Reading a nanobody's grip on a carrier domain, one substitution at a time

The surface covered here is a greasy stretch of helix with acidic residues along its edges, next to a loop that offers two phenylalanines. It belongs to a carrier domain-containing protein from Gammaproteobacteria, and the sequence shown may be only one domain of it. The binder is a nanobody, which reaches the target mainly through its three variable loops, CDR1, CDR2 and CDR3. Every structure and every outcome below is computed, not measured.

Target sequence: MDSVDAVRDFIKSLLELKGESSDVSDTEPLLPAGLIDSMDVVQTVLFLEENFGVDFSVRPFTPDDFESIESISRLASLEQWRI
Starting nanobody: QVQLVESGGGPVEAGGSLRLSCAASGRTFGQRVRAWFRQAPGKEREFLSVLYVKVGLTSIADSVKGRFTMSRDPAKITVYLQMNGLKPEDTAVYYCAATNAAVLYRGELAGSMDDWGQGTQVTVSS

Co-folded model of the target and the binder:
């Protein structure tokens, strides 16, 4: 799906810019394993709003949503709330 | 018309605390990212913290984690930097900044900012 591919590319780019390995699977733990940090979460939230039109003022999220590429991609899949 | 105004700086003894404020108006009132930086004499401007105003999500630089926290008022007009356990090496001019940018580059955070305040001096005596 376009959202998973876009999120995967974005997360891999974040890791590469930090000088980390970008060899991650879609289900590999990110925030719980410390592969991404709080600054990466801020950047990911901005990415999702800009590229998928997600409005986090009306769609809350939790740390669990940033567990993996797959989890983050579910935040991007907002067909009912498309603006 | 840049309308970011810092306040709350001044002299403080080592081990003390200060709370800096940054009020926004005009164009910067609606910008979704606020940040704090500092610059000591002869040094590069240093990133301290960032806040996504809409939801209050923050990140704090490792160099001050555990001592500094960033927050906002409920009206989302003013952001704060709470500084505890201050040390002489925290002496610097502290700046707030804002941007509506969709992408923040970790290595170039200052370059991502659209607006800057005039700065407020913090001086920590030993």
């Amino acid at each position: 799906m376009d959202s998973v591919d876009a999120v995967r590319d974005f997360i891999k780019s974040l890791l590469e810019l930090k000088g980390e390995s970008s060899d991650v699977s879609d289900t590999e733990p990110l925030l719980p394993a410390g592969l991404i940090d709080s600054m990466d979460v801020v950047q990911t939230v901005l990415f999702l709003e800009e590229n998928f039109g997600v409005d986090f003022s009306v769609r809350p999220f939790t740390p669990d949503d940033f567990e993996s590429i797959e989890s983050i991609s579910r935040l991007a899949s907002l067909e009912q709330w498309r603006i | 018309q840049v309308q970011l105004v810092e306040s709350g700086g001044g002299p403080v003894e080592a081990g003390g605390s200060l709370r800096l404020s940054c009020a926004a108006s005009g164009r910067t009132f609606g910008q979704r990212v606020r940040a704090w930086f500092r610059q000591a004499p002869g040094k590069e401007r240093e990133f301290l913290s960032v806040l996504y105003v809409k939801v209050g999500l923050t990140s704090i630089a490792d160099s001050v984690k555990g001592r500094f926290t960033m927050s906002r008022d409920p009206a989302k007009i003013t952001v704060y930097l709470q500084m505890n356990g201050l040390k002489p090496e925290d002496t610097a001019v502290y700046y707030c900044a804002a941007t509506n940018a969709a992408v923040l580059y970790r290595g170039e955070l200052a370059g991502s900012m659209d607006d800057w305040g005039q700065g407020t001096q913090v001086t920590v005596s030993s």

Residues are numbered sequentially along each chain, not by an antibody scheme. In the starting pose, the binder's Val50, Leu57 and Leu104 lie on the target's helical Met39, Val41, Val42, Val45 and Leu46. Binder Arg32 and Lys54 pair with acidic residues, Glu49 among them, while Val55 meets Phe56 and Phe61 in the target's loops. Each candidate below is compared with the current lead, meaning the best design so far.

What happens if a greasy CDR2 residue becomes small and polar? The substitution is Val55→Ser. In the starting design, Val55 packs against the target's Phe56 and Phe61.

Prediction: the candidate is expected to be a much stronger binder, and it becomes the current lead. Ser55 keeps Phe61 but loses Phe56, which the binder's Tyr52 now covers. The smaller side chain may leave room for that exchange, though the contacts alone don't account for so large a gain.

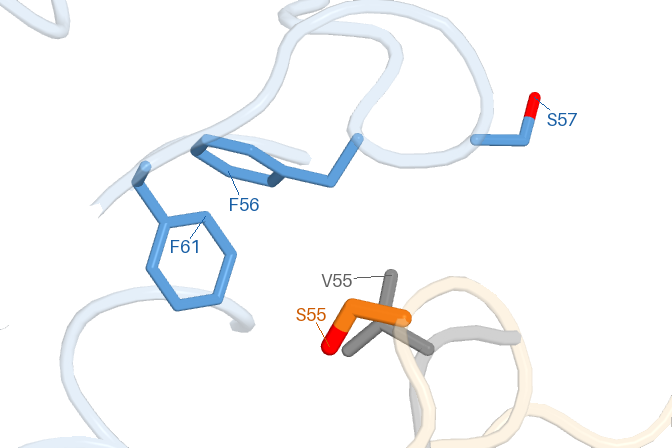
Val55→Ser, with the old side chain in gray, the new one in orange and the target's Phe56, Ser57 and Phe61 in blue. The close-ups each come from a single predicted structure, whose polar contacts are dashed; the text follows the consensus of the predictions, so the two can differ.

Can the greasy center of CDR2 take a much larger aromatic ring? The substitution is Leu57→Trp. Leu57 sits among the target's Val41, Val42, Val45 and Phe61.

Prediction: this is predicted to impair binding severely, so the lead stands. Trp57 still meets Val41, Val42 and Phe61 and adds Ser38, but it loses Val45 and the whole pose shifts. Lys54, Ser55 and Ser59 each lose a contact too. Tryptophan is probably too bulky for the space that leucine fills.

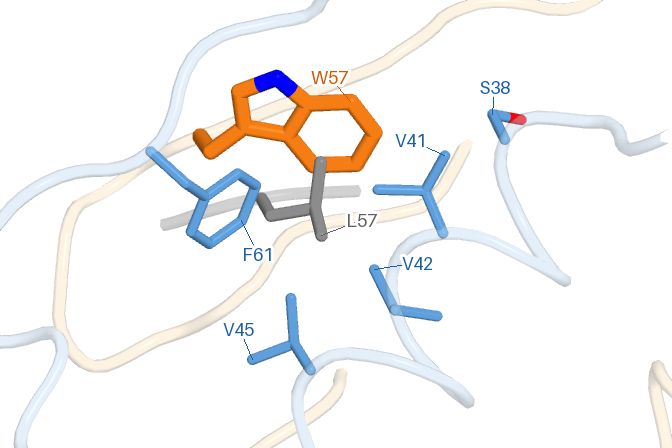
Leu57→Trp beside the target's Ser38, Val41, Val42, Val45 and Phe61.

Does CDR1 need its charge, and does CDR2 have room for a ring at position 50? This candidate combines Arg32→Ser and Val50→Phe. Arg32 packs on the target's Leu46 and forms salt bridges with Glu49 and Glu50; Val50 packs on Met39.

Prediction: affinity is expected to be greatly reduced, and the lead is kept. Ser32 makes only faint contact with Leu46 and Glu49, whereas Phe50 holds Met39 and gains Val42. Losing a positive charge opposite two glutamates is a likely cause, but the pair was not tested separately.

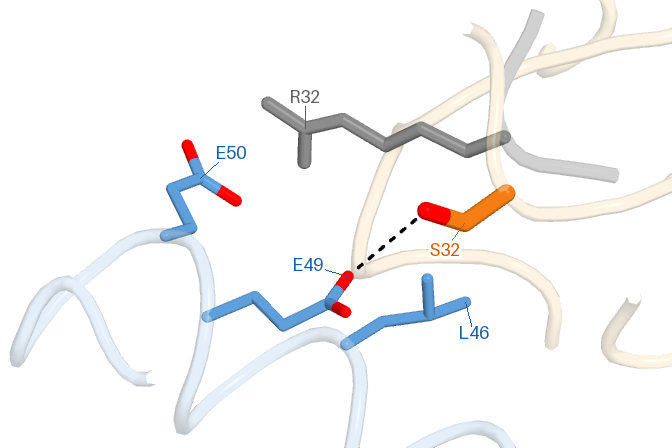
Arg32→Ser near the target's Leu46, Glu49 and Glu50.

What if three contact residues change together? The substitutions are Leu57→Met, Ser59→Arg and Leu104→Phe. Leu57 packs on the target's three valines and Phe61. Ser59 touches Ser38 and Met39, with hydrogen bonds to Ser38 and to the backbone of Met39. Leu104, in CDR3, packs on Leu46, and its backbone hydrogen-bonds to Gln43.

Prediction: the candidate is expected to be a far weaker binder and is not carried forward. The model settles on no reliable placement, so there are no new contacts to read and no way to say which substitution does the harm.

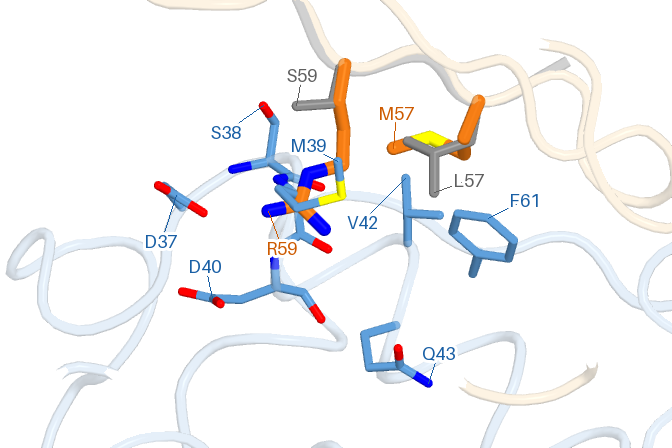
Leu57→Met and Ser59→Arg laid onto the earlier design's pose, near the target's Ser38, Met39, Val42 and Phe61.

Can CDR3 trade charge for aromatic surface? Here Arg34→Met, Val103→Phe and Arg106→Tyr come together. Arg34 has no steady contact with the target and Val103 only grazes Gln43. Arg106 forms salt bridges with Asp37 and Asp40 and packs on Met39, but also lies close to the like-charged Lys18.

Prediction: the trio is predicted to improve binding, and it becomes the current lead. Phe103 packs on Leu14 and Gln43. Tyr106 gives up the salt bridges but packs on Lys18, Met39, Asp40 and Gln43, with a hydrogen bond to Asp40. Removing the clash of charge with Lys18 may help, though no single substitution can claim the gain. Met34 still touches nothing steadily.

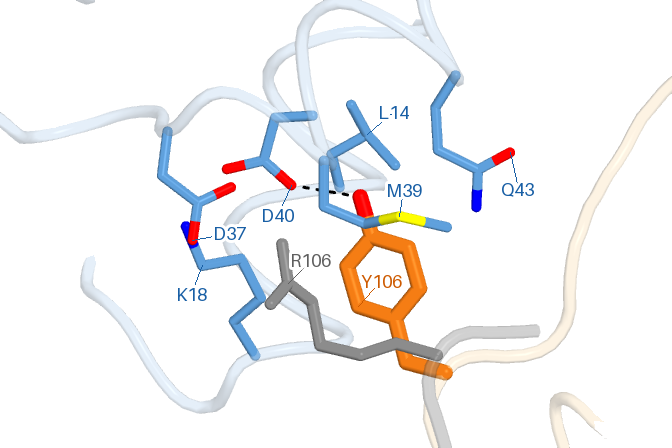
Arg106→Tyr among the target's Leu14, Lys18, Asp37, Met39, Asp40 and Gln43.

Will the interface accept a neutral residue at 54 along with two larger ones in CDR3? The substitutions are Lys54→Asn, Leu104→Phe and Leu109→Arg. Lys54 packs on the target's Glu49 and Ser57 and has a salt bridge with Glu49. Leu104 packs on Met39 and Leu46 and keeps its backbone bond to Gln43, while Leu109 brushes Met39.

Prediction: binding is predicted to be badly impaired, leaving the lead in place. Asn54 retains a hydrogen bond to Glu49 but not the salt bridge. Phe104 adds Val42, and Arg109 packs on Met39, yet Leu57 loses Val45 and Phe103 loses Leu14. The lost charge pairing may contribute, but the three effects can't be separated.

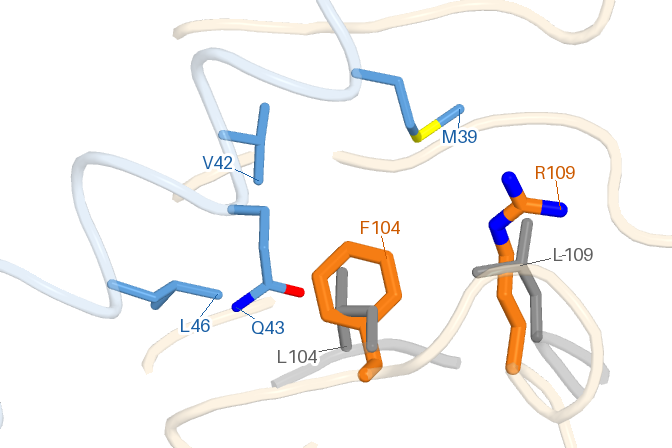
Leu104→Phe and Leu109→Arg near the target's Met39, Val42, Gln43 and Leu46.

How much do two neighbors of Glu49 matter? The candidate carries Arg32→His and Tyr52→Leu. Arg32 packs on Leu46 and pairs with Glu49 and Glu50. Tyr52 packs on Val45, Leu46, Glu49 and Phe56, and hydrogen-bonds to Glu49.

Prediction: this is expected to be a much weaker binder, and the lead does not change. His32 barely reaches Leu46 and Glu50. Leu52 rests on Val42, Val45 and Leu46 but cannot hydrogen-bond through its side chain, and Lys54 loses its salt bridge with Glu49. Poorer pairing with the acidic edge is the probable reason, with the blame unassigned between the two.

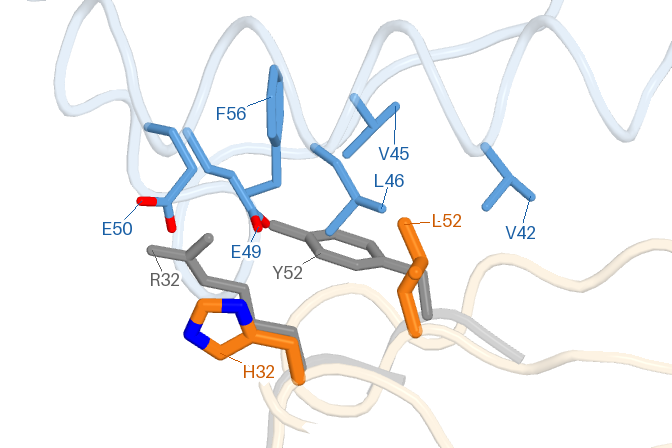
Tyr52→Leu and Arg32→His near the target's Val45, Leu46, Glu49, Glu50 and Phe56.

Does a CDR3 residue away from the target matter? The substitution is Asn100→Ser. Asn100 makes no steady contact.

Prediction: binding is predicted to stay about the same, so the lead is retained. Ser100 also touches nothing steadily. Phe103 no longer packs on Leu14, a loss that seems to cost little here.

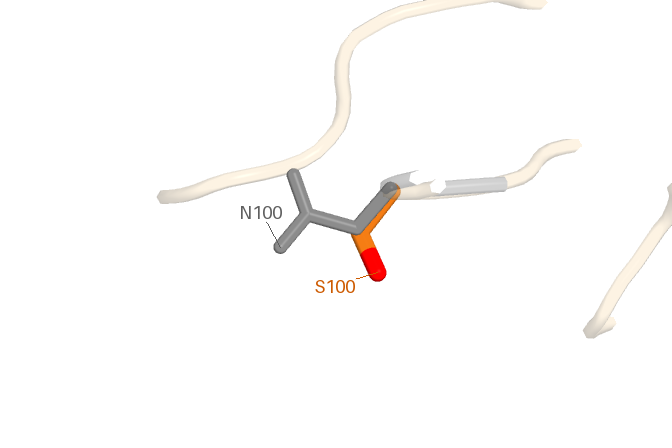
Asn100→Ser, with no target residue close enough to be drawn.

What if CDR3 gives up much of its greasy surface? The substitutions are Phe103→Ile, Leu104→Ser and Leu109→Ser. Phe103 packs on Leu14 and Gln43; Leu104 packs on Met39 and Leu46, with its backbone bonded to Gln43; Leu109 lightly touches Met39.

Prediction: affinity is expected to fall steeply, and the candidate is dropped. No dependable pose emerges, so the new contacts are unknown. Two small polar serines suit a greasy surface poorly, which may be part of the cause.

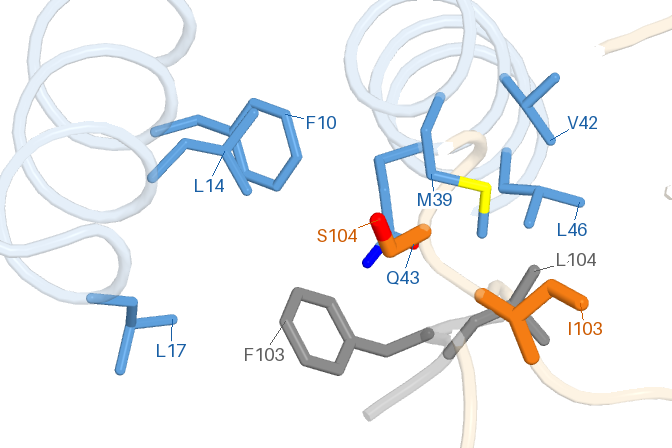
Leu104→Ser and Phe103→Ile laid onto the earlier design's pose, near the target's Leu14, Met39, Gln43 and Leu46.

Is there value in a larger greasy residue at 102? The substitution is Ala102→Leu. Ala102, in CDR3, packs on the target's Glu50.

Prediction: the candidate is expected to be a weaker binder, and the lead stays. Leu102 still packs on Glu50, and Phe103 gains Leu17, but Tyr52 no longer packs on Glu49. A bulkier greasy side chain gains little beside a charged glutamate, which may be why.

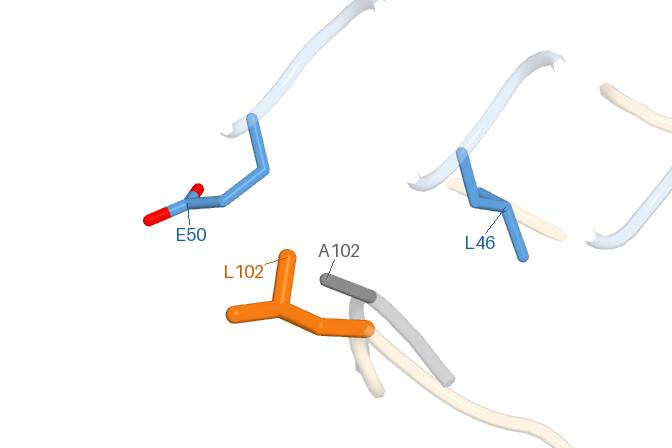
Ala102→Leu near the target's Leu46 and Glu50.

Can histidine stand in at two contact positions? The substitutions are Lys54→His and Tyr106→His. Lys54 packs on Glu49 and Ser57 and has a salt bridge with Glu49. Tyr106 packs on Lys18, Met39, Asp40 and Gln43 and hydrogen-bonds to Asp40.

Prediction: the pair is predicted to impair binding heavily, so neither is adopted. His54 packs on Phe56 and Ser57 without the salt bridge, and His106 has no steady contact at all. The lost contacts fit the outcome, though they don't show which histidine costs more.

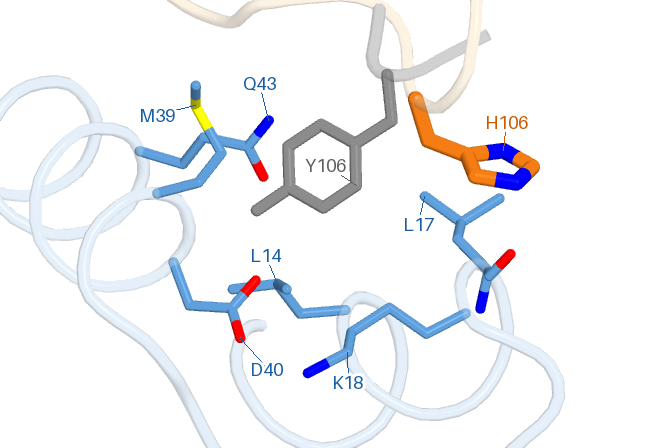
Tyr106→His near the target's Lys18, Met39, Asp40 and Gln43.

What do a CDR1 charge and a CDR2 hydroxyl contribute? This candidate has Arg32→His and Ser59→Ala. Arg32 packs on Leu46 and pairs with Glu49 and Glu50. Ser59 packs on Ser38 and Met39, hydrogen-bonding to Ser38 and to the backbone of Met39.

Prediction: it is expected to bind far more weakly, and the lead is unchanged. His32 keeps only Leu46. Ala59 still packs on Ser38 and Met39 but has no hydroxyl, so both hydrogen bonds go. Lost polar pairing is the likely reason, shared between the two sites in unknown proportion.

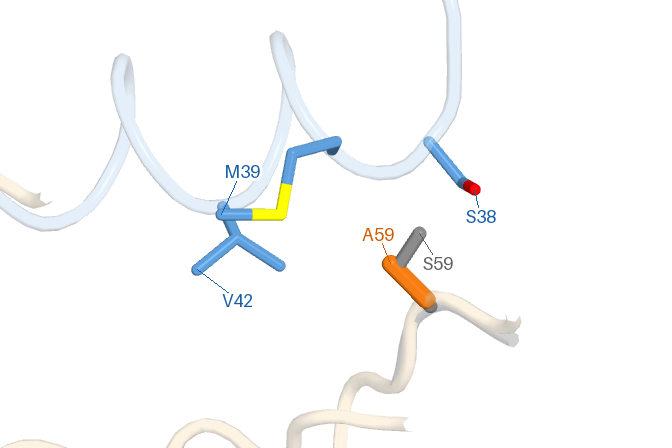
Ser59→Ala near the target's Ser38, Met39 and Val42.

Does a residue at the fringe of CDR2 matter? The substitution is Thr58→Gly. Thr58 only skims the target's Ser38 and Val42.

Prediction: the substitution is expected to reduce affinity, and it is not kept. Gly58 skims the same two residues, while Phe103 loses Leu14. These contacts don't really explain the drop; glycine's extra backbone flexibility is one possibility.

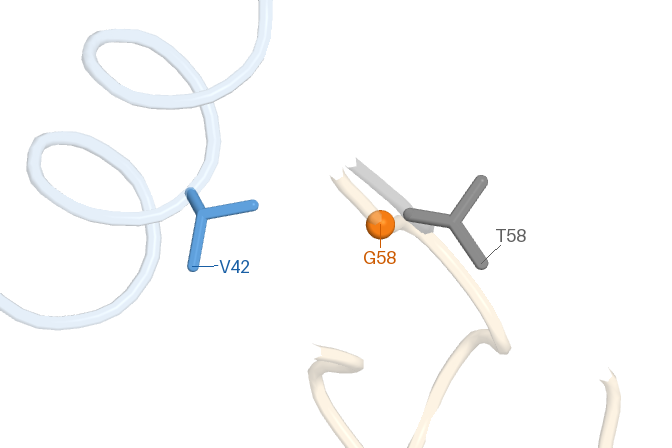
Thr58→Gly near the target's Val42.

Could a positive charge work in the middle of CDR2? The substitution is Leu57→Lys. Leu57 lies against Val41, Val42, Val45 and Phe61.

Prediction: binding is predicted to be severely impaired, and the lead holds. The model finds no trustworthy pose, so Lys57 has no contacts to report. A charged side chain is likely a poor match for such greasy neighbors.

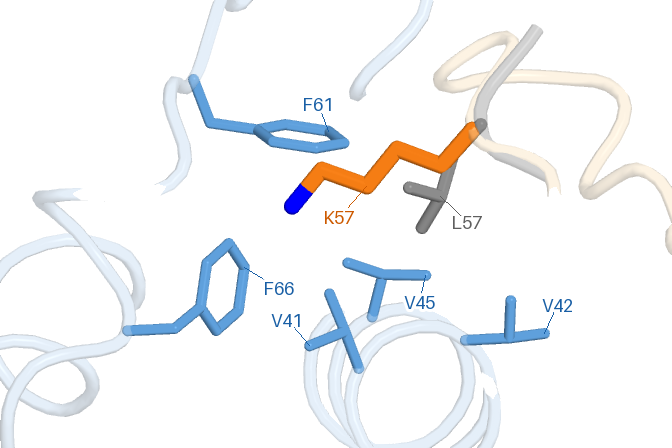
Leu57→Lys laid onto the earlier design's pose, near the target's Val41, Val42, Val45 and Phe61.

What about a ring at 102 with a polar residue at 104? The substitutions are Ala102→Tyr and Leu104→Gln. Ala102 packs on Glu50. Leu104 packs on Met39 and Leu46, with its backbone bonded to Gln43.

Prediction: this is expected to be a much weaker binder and goes no further. Tyr102 reaches Leu46 as well as Glu50, but Gln104 only grazes Gln43. Lys54 gains a salt bridge with Asp55, while Leu57, Phe103 and Tyr106 each lose a contact. Replacing greasy leucine with polar glutamine may be costly, though Tyr102 could share the blame.

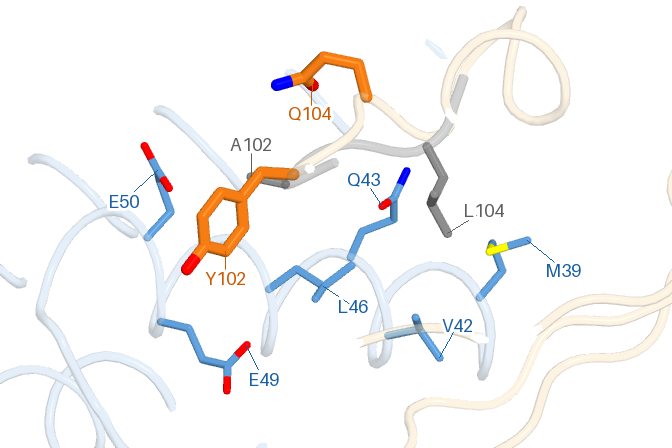
Ala102→Tyr and Leu104→Gln near the target's Met39, Gln43, Leu46 and Glu50.

Can position 104 carry a charge? The substitution, made alone, is Leu104→Arg. Leu104 packs on Met39 and Leu46 and bonds to Gln43 through its backbone.

Prediction: affinity is expected to be greatly reduced, so Leu104 remains. No convincing pose is found and the new contacts can't be read. A long, charged side chain probably sits badly against Met39 and Leu46.

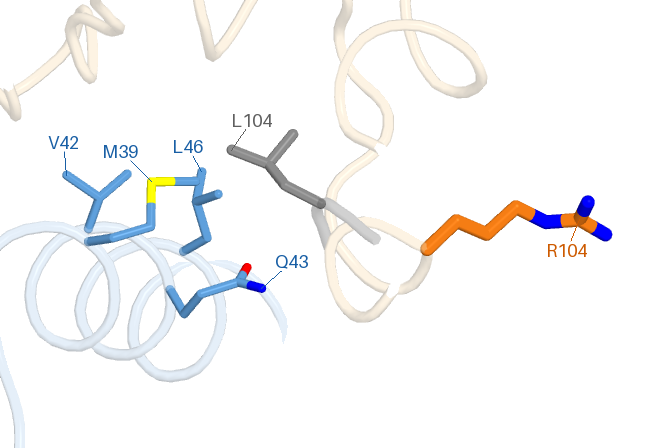
Leu104→Arg laid onto the earlier design's pose, near the target's Met39, Val42, Gln43 and Leu46.

Would a ring at 55 suit the target's phenylalanines, with nothing at 32? The substitutions are Arg32→Gly and Ser55→Phe. Arg32 packs on Leu46 and pairs with Glu49 and Glu50; Ser55 packs on Phe61.

Prediction: the candidate is predicted to bind far worse, and the lead is retained. Its pose is unreliable, so Phe55's contacts are unknown. Glycine has no side chain to pair with the glutamates, a plausible part of the loss, but Phe55 may also contribute.

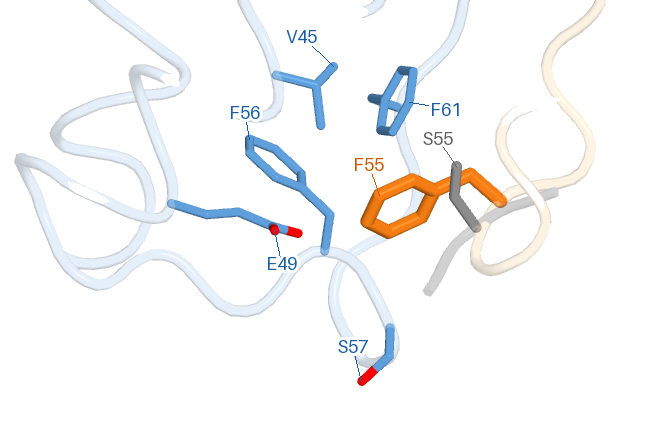
Ser55→Phe near the target's Glu49, Phe56, Ser57 and Phe61.

Can histidine replace the tyrosine beside Glu49? The substitutions are Tyr52→His and Glu108→Asn. Tyr52 packs on Val45, Leu46, Glu49 and Phe56 and hydrogen-bonds to Glu49. Glu108, in CDR3, has no steady contact.

Prediction: the pair is expected to enhance affinity, and it becomes the current lead. His52 keeps every one of Tyr52's contacts, and Asn108 still touches nothing steadily. Around them, Lys54 exchanges its salt bridge with Glu49 for one with Asp55, Ser55 regains Phe56, and the framework's Phe47 packs on Met39. Arg32 now pairs only with Glu50. Removing a negative charge at 108 may suit this acidic target, but the two substitutions were not separated.

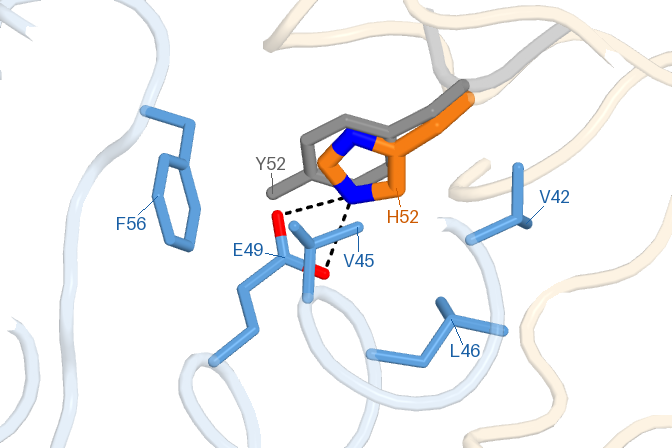
Tyr52→His near the target's Val45, Leu46, Glu49 and Phe56.

How far can the greasy contacts be trimmed? The substitutions are Val50→Ala, Leu57→Gly and Leu104→Val. Val50 packs on Met39 and Leu57 on Val45 and Phe61. Leu104 packs on Leu46, with its backbone bonded to Gln43.

Prediction: binding is predicted to be severely impaired, and the lead is not replaced. No firm pose appears, so none of the new contacts can be described. All three side chains shrink, and lost greasy surface is the likely reason, without a verdict on any one of them.

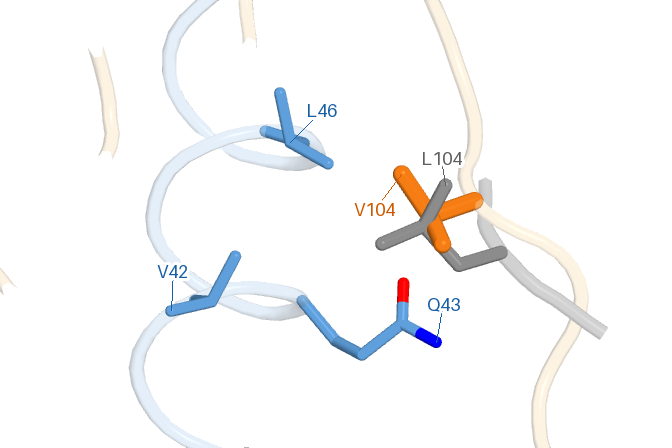
Leu104→Val near the target's Val42, Gln43 and Leu46.

The overall best is therefore the lead that carries Arg34→Met, Tyr52→His, Val55→Ser, Val103→Phe, Arg106→Tyr and Glu108→Asn. It is predicted to bind far better than the starting design.

Best design: QVQLVESGGGPVEAGGSLRLSCAASGRTFGQRVMAWFRQAPGKEREFLSVLHVKSGLTSIADSVKGRFTMSRDPAKITVYLQMNGLKPEDTAVYYCAATNAAFLYYGNLAGSMDDWGQGTQVTVSS

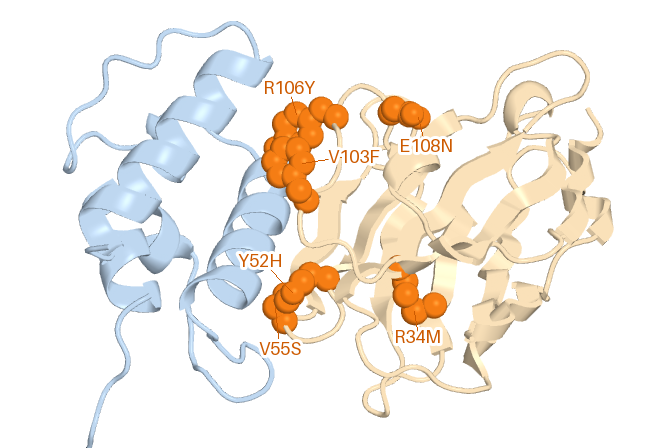
The whole final complex, with the target in pale blue, the binder in pale orange and the side chains that differ from the start as orange spheres.

What does this target want from a binder? The predictions favor a greasy core. Leucine at 57, against Val45 and Phe61, has the firmest support: tryptophan and lysine each fail there alone, and methionine and glycine fail in combinations. Leucine at 104, on Leu46, is similar. Arginine fails alone, while phenylalanine, serine, glutamine and valine appear only in combinations that lose. Val50 on Met39 looks worth keeping, but on combined evidence only.

Around that core, the predictions favor side chains that answer the acidic edge. Every candidate without Arg32 does much worse, though always with a second substitution. Lys54 follows the same pattern, and its partner can be Glu49 or Asp55. At 52, a ring that can hydrogen-bond to Glu49 fits, as tyrosine or histidine. Ser59, bonded to Ser38 and the backbone of Met39, also seems best left alone.

Small residues suit two places. Serine at 55 is clearly favored over valine, and alanine at 102 over leucine. In CDR3, Phe103 and Tyr106 arrived in a winning group, so their separate worth is unsettled. Thr58 is better than glycine despite its slight contact, whereas Asn100 and serine are about equal.

The things to avoid, then, are charge or excess bulk at 57, charge at 104, and giving up the positive charges that face the target's acids.